# Shaping a minibinder for a fungal NAD(P)-binding protein

The target is an NAD(P)-binding domain-containing protein from Agaricomycetes.

Target sequence: MKLLILGGTGPAGIKLVEEALAHGHTVVVYARSPGKLPESISQNAAVTVIEGQLTDVENVTRALEGVDAILSALGPGASHPGNTPLAHAYELLIAAMKQHGVKRLIALGTASIKDGSDKFSLAYTAMITGVSLFAHSAYKDIVAIGETIRGQGKELDWTIARVPILTNNDTREVVAGYVGDGVTKTTLSRAGFAAFMVEELEKNEWVKKAPLITAQ

Starting binder: DPDEEGLREAELGVLAYALFVLVMLREMPNMDPEDREEMMESIEIMREGFIRFLERPRRRRRRQ

Predicted starting complex, target first:
Amino acid sequence: MKLLILGGTGPAGIKLVEEALAHGHTVVVYARSPGKLPESISQNAAVTVIEGQLTDVENVTRALEGVDAILSALGPGASHPGNTPLAHAYELLIAAMKQHGVKRLIALGTASIKDGSDKFSLAYTAMITGVSLFAHSAYKDIVAIGETIRGQGKELDWTIARVPILTNNDTREVVAGYVGDGVTKTTLSRAGFAAFMVEELEKNEWVKKAPLITAQ
Amino acid sequence: DPDEEGLREAELGVLAYALFVLVMLREMPNMDPEDREEMMESIEIMREGFIRFLERPRRRRRRQ
Repeated sequence: MKLLILGGTGPAGIKLVEEALAHGHTVVVYARSPGKLPESISQNAAVTVIEGQLTDVENVTRALEGVDAILSALGPGASHPGNTPLAHAYELLIAAMKQHGVKRLIALGTASIKDGSDKFSLAYTAMITGVSLFAHSAYKDIVAIGETIRGQGKELDWTIARVPILTNNDTREVVAGYVGDGVTKTTLSRAGFAAFMVEELEKNEWVKKAPLITAQ
Repeated sequence: DPDEEGLREAELGVLAYALFVLVMLREMPNMDPEDREEMMESIEIMREGFIRFLERPRRRRRRQ
């Protein structure tokens, strides 16, 4: 498939690009700062790099040409602004997807995006409450991303891959479920995140769902 | 009582931060050094947010 990857210069996004290439996909990396990409990615013949911001409608349109699906590792960084710029970026992306007939979106989220299948978990309550109180700008944007995808993106074949604490080990085995289900844990390797995202593209097990993805 | 309500919010904030840190620290023994360093950086960022939460003006209770 031809994939558009967002957030591809971050640690999770680099793993996502690598995983997509390992599965034989061609990749468009749309990034504000593409110079951060490893040479192994930026020089790969299966990778097209487009520099821009998601507010650059002409560049986004070009990035979507011939794209079969979008995989997004966009997330808030340190010192995140309070005006929900990521949720706004998703609004623009969804509009462009509808205009170009691109239906598949698999987007990174967190447990701050609540799901009706979630049950009680003390650990997740502590993590979500902490983010809500002490990183409120990031919390607001993540919640708004979920509302945007489920609302304005409701016609799309969307999946929100909700991640916990991300780690750098090479473990690829994951479980997909919900908060408090007795099976999901509190960490996920970036390799496991990437493996889930690319495999879900083929399996379509979580279309219009927001699973929590964790290490086994 | 606005002073009592403000103290209550501060106490709940301390509890929330303590539980957040305990969840993070529970994972550290199973992490390699790079992940531990990233987690300590995350805890530091959340600590700064916690300090700002404690320093924010208290909500005033309206008289009835």

All structures and binding outcomes here are computed, and none has been measured in an experiment.

## The polar patch at the target's Asn168

Which way does predicted binding move with R26Q+E34Q+D35I? Sharply down, so the starting design stays. The binder's Arg26 has no lasting contact and Glu34 only grazes the target's Asn168, but Asp35 rests against Thr167 and hydrogen-bonds to Asn168, backbone included. Isoleucine's side chain cannot make such bonds, a likely reason the variant finds no reliable placement.

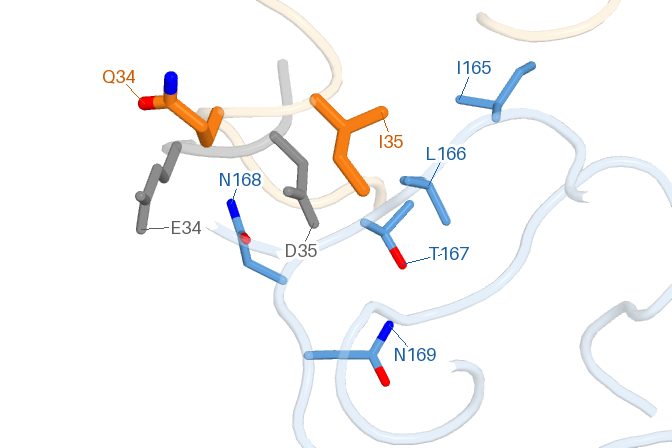
D35I and E34Q overlaid on the earlier pose near Thr167 and Asn168, with old side chains gray, new ones orange and target residues blue. These views use one predicted model apiece and draw its polar contacts as dashes; some don't hold up in repeat predictions, and the text doesn't count them.

Could A16I+F20R+E27Q+D35P tighten the modelled hold? No, it is far looser, with no dependable pose. Proline removes Asp35's hydrogen-bonding side chain and can strain a helix, while arginine puts a charge where the binder's Phe20 meets the target's greasy Met127. Either could hurt, as could disturbing Ala16 against the target's Phe134 or Glu27 against its Thr186.

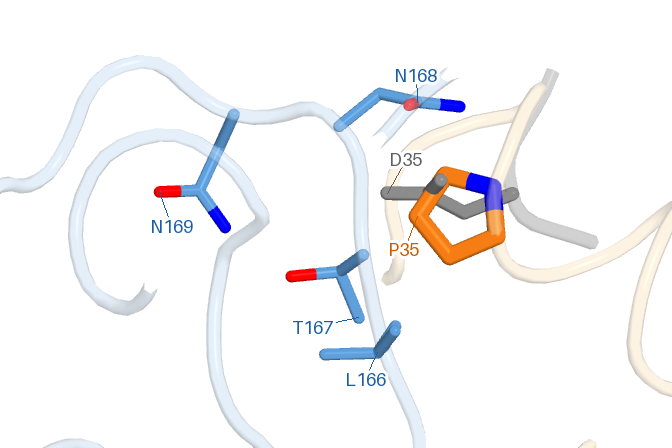
D35P overlaid on the earlier pose, beside the target's Thr167 and Asn168.

## The hydrophobic surface around the target's Phe134

Is M24A+M46I+G49S+F53V predicted to outperform the best design so far? No, it falls far short. The binder's Met24 touches the target's Met127 and Ile165, Met46 lies across Gly130, Val131 and Phe134, and Phe53 covers Leu133 and Phe134. Shorter replacements probably leave gaps, and serine adds polarity where Gly49 skims Phe134. The complex is too uncertain to show new contacts.

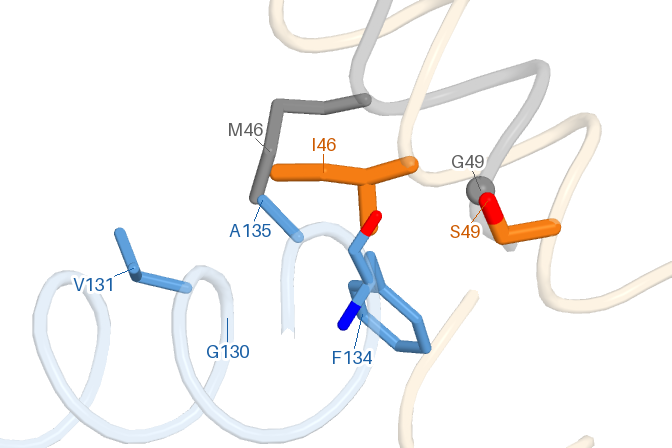
M46I and G49S overlaid on the earlier pose, near the target's Gly130, Val131 and Phe134.

Where does Y17F+G49I+F53M take predicted binding? Steeply downward, without a settled pose. All three binder positions border the target's Phe134. Position 17 keeps its ring, but Phe53 loses one, and isoleucine adds bulk where Gly49 has no side chain. Crowding or lost aromatic contact could explain the drop.

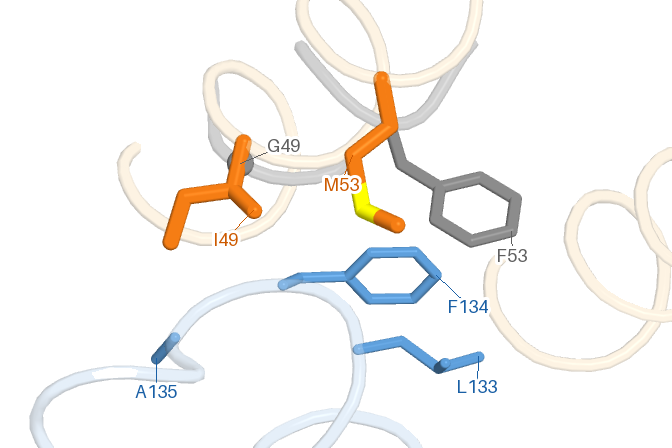
F53M and G49I overlaid on the earlier pose, by the target's Leu133 and Phe134.

## Across both binder helices

Might Y17D+E27K+E38Y+F50M give a firmer predicted grip? No, a much weaker one, with no trustworthy docking. The binder's Tyr17 and Phe50 both give up rings that lean on the target's Phe134. Lysine reverses Glu27's charge beside the target's Thr186, and tyrosine cannot reproduce Glu38's salt bridge to its Arg190. Any of these might contribute.

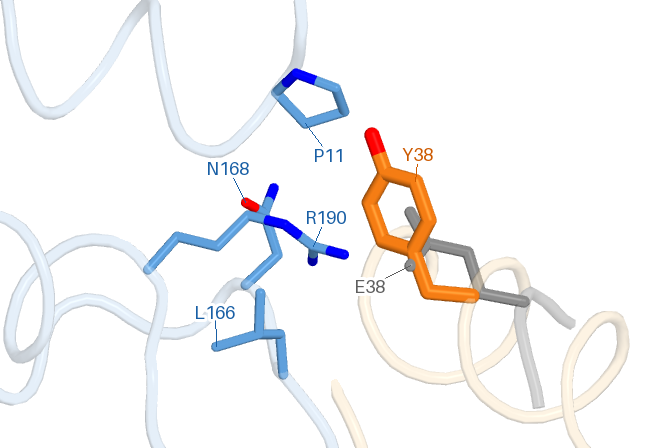
E38Y with the target's Leu166, Asn168 and Arg190.

Does E34Q+M39F+M46I beat the best design so far in the predictions? No, it does far worse and has no clear pose. The binder's Glu34 makes only slight contact, but Met39 sits against the target's Ile165 and Met46 spans Gly130, Val131 and Phe134. A rigid ring and a branched side chain may fit these surfaces less well than flexible methionines.

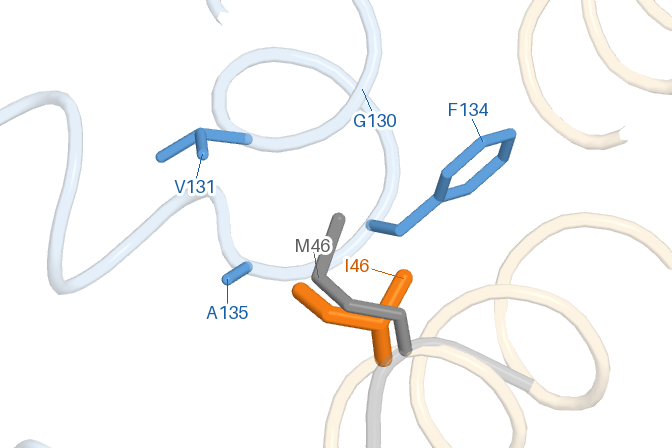
M46I with the target's Gly130, Val131 and Phe134.

How does computed binding shift with D35R+E38N+F50M? Far downward, leaving the placement uncertain. The binder's Asp35 and Glu38 both hydrogen-bond to the target's Asn168, and Glu38 pairs with Arg190. Removing both acids and adding a positive charge plausibly spoils that match, though Phe50 also loses its ring beside the target's Phe134.

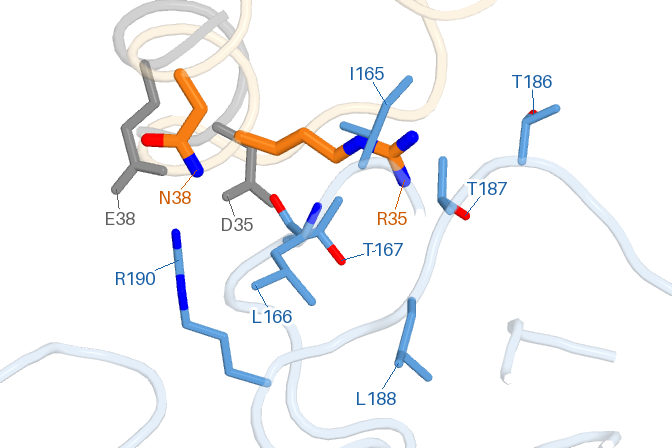
E38N and D35R overlaid on the earlier pose, near the target's Thr167 and Arg190.

Could M24W+R26L+M31T strengthen the predicted hold? No, it weakens greatly, and no convincing pose emerges. The binder's Arg26 has no steady partner, and Met31, in the loop, only brushes the target's Ile165 and Thr167. Suspicion therefore falls on tryptophan, which may be too bulky for Met24's place against the target's Met127 and Ile165.

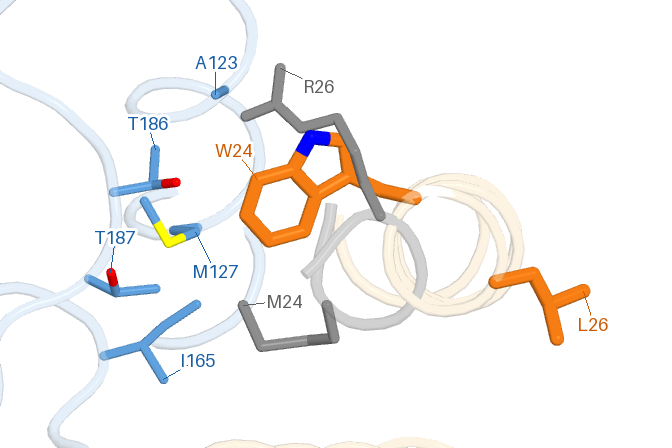
M24W and R26L overlaid on the earlier pose, near the target's Met127 and Ile165.

## The binder's aromatic rings

Is Y17F+F20Y+F53Y+R59E expected to outperform the best design so far? Yes, it does better, and all four mutations carry forward. The binder's Phe17 and Tyr53 preserve their predecessors' contacts with the target's Phe134, and Tyr53 still reaches Leu133. Tyr20 only skims Ala126 and Met127, a lighter touch than Phe20's, while position 59 has no steady contact before or after.

These contacts don't explain the gain. Y17F also appears in a variant that fares badly, so it is no guarantee of improvement.

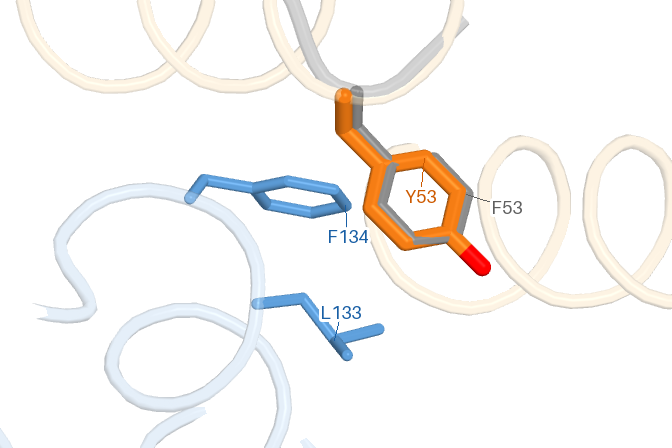
F53Y beside the target's Leu133 and Phe134.

## The edge at the target's Thr186 and Thr187

Which way does predicted binding go with E27P+E34Q+E38D+F50L? Down, so the best design so far stands. The binder's Pro27 still meets the target's Thr187 but lacks Glu27's hydrogen bond to Thr186. Glu34 now hydrogen-bonds to Asn168 in the best design so far, and Gln34 loses that contact. Asp38 holds neither Asn168 nor Arg190, suggesting that the right charge is insufficient without glutamate's reach. Leu50 keeps touching Phe134, but the binder's Tyr53 slips off Leu133.

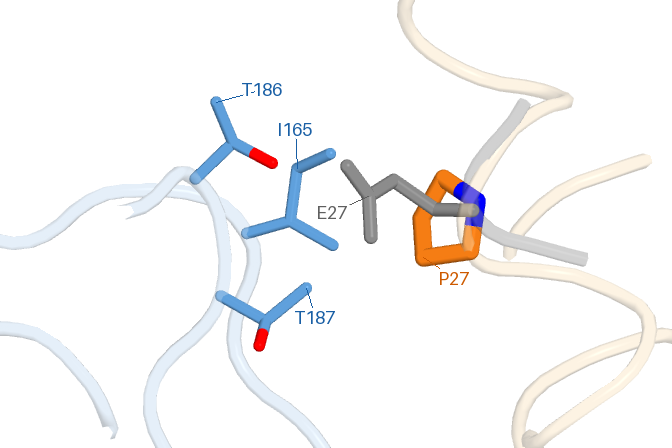
E27P with the target's Thr186 and Thr187.

Would Y20F+L25R+E27V+P29R make the modelled grip tighter? No, far looser, with no reliable pose. Valine removes the binder's hydrogen bond from Glu27 to the target's Thr186, and Phe20 restores the starting residue near Met127. The arginines replace Leu25 and Pro29, which have no steady target contact, so they might disturb the binder's own fold. The contacts leave the cause open.

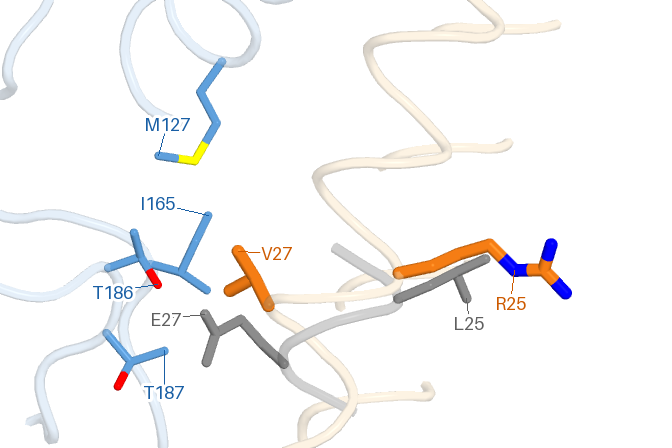
E27V and L25R with the target's Met127, Thr186 and Thr187.

Do the predictions put E27I+M31L+S42Q ahead of the best design so far? Yes, it does better, and all three mutations are kept. The binder's Ile27 rests against the target's Thr186 in place of Glu27's hydrogen bond and its contact with Thr187. That bond is therefore dispensable here, perhaps because isoleucine suits threonine's methyl group. Leu31 grazes Thr167 and Thr187 much as Met31 does, without reaching Ile165, and position 42 still has no lasting contact. No single mutation can claim the gain.

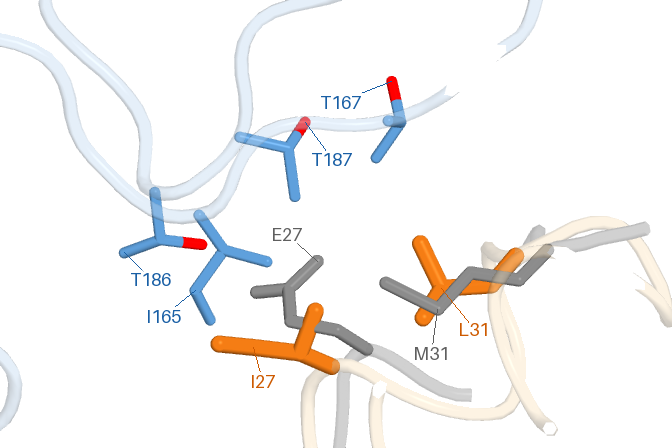
E27I and M31L with the target's Ile165, Thr167, Thr186 and Thr187.

## The binder's Met46 and Met24

What happens to predicted binding with D32S+E34A+M46F+R52Y? It drops steeply, and the pose becomes uncertain. The binder's Asp32 and Arg52 only brush the target's Asn169 and Phe134, respectively. More likely costs are losing Glu34's hydrogen bond to Asn168 and setting a rigid ring where Met46 follows the surface over Gly130 and Val131.

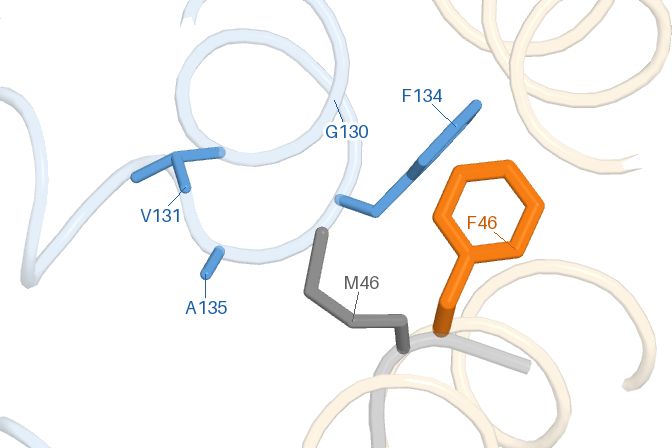
M46F overlaid on the earlier pose, near the target's Gly130, Val131 and Phe134.

Could M24N+M46I+R56P+Q64L secure a tighter computed hold? No, a much looser one, with no settled placement. Polar asparagine seems a poor substitute for the binder's Met24 against the target's Met127 and Ile165, and isoleucine again shortens Met46's reach. Proline may also kink the second helix at Arg56, which skims the target's His136. The terminal Gln64 has no steady contact to lose.

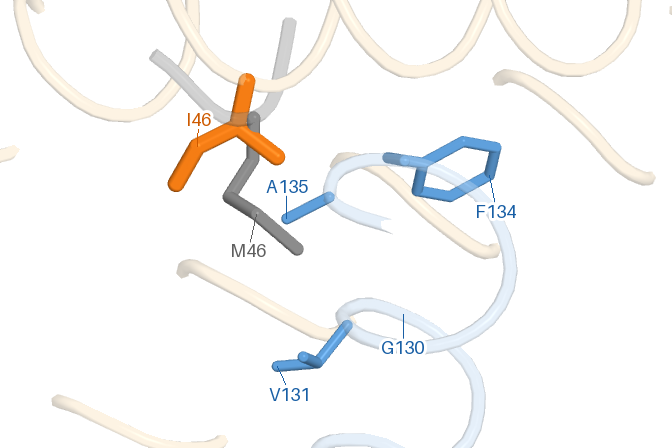
M46I overlaid on the earlier pose, beside the target's Gly130, Val131 and Phe134.

Is Y20F+M24K+I27A+G49R predicted to outdo the best design so far? No, it trails badly and lacks a dependable pose. The binder's Lys24 would bring charge to the target's Met127 and Ile165, and Arg49 both charge and bulk to Phe134. Alanine trims Ile27's contact with Thr186, while Y20F alters only a light touch. Charge against hydrophobic surface is a plausible cause.

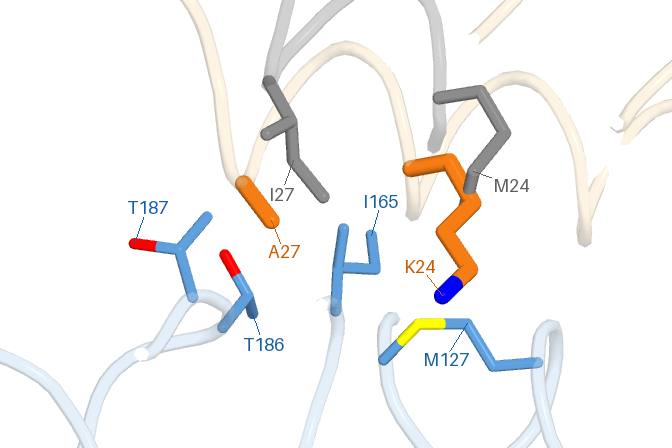
M24K and I27A overlaid on the earlier pose, near the target's Met127, Ile165 and Thr186.

## What this target wants

The best design overall carries Y17F+F20Y+E27I+M31L+S42Q+F53Y+R59E. It is predicted to bind better than the start, with a confidently modelled interface.

Final binder: DPDEEGLREAELGVLAFALYVLVMLRIMPNLDPEDREEMMEQIEIMREGFIRYLERPRERRRRQ

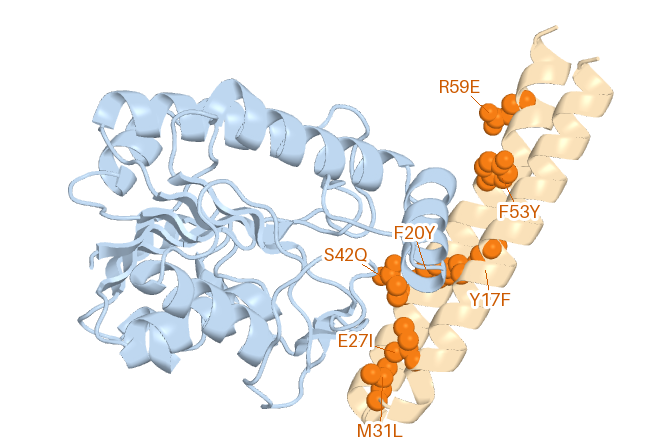
The final complex, with the target pale blue, the binder pale orange and side chains that differ from the start as orange spheres.

The predictions favor hydrophobic cover for the target's Phe134, supplied by the binder's small Ala16, the rings of Phe17, Phe50 and Tyr53, and flexible Met46. Along the first helix, they favor nonpolar side chains: Val23 against the target's Ala123, Met24 against Met127 and Ile165, and Ile27 against Thr186. At the polar patch, they favor the acids Glu34, Asp35 and Glu38 around the target's Asn168, with Glu38 long enough to reach Arg190.

They disfavor variants that replace the binder's Met24 or Met46, enlarge Gly49, remove or shorten those acids, or put charge against the hydrophobic surface. Because every round combines mutations, these preferences are inferences from groups of changes.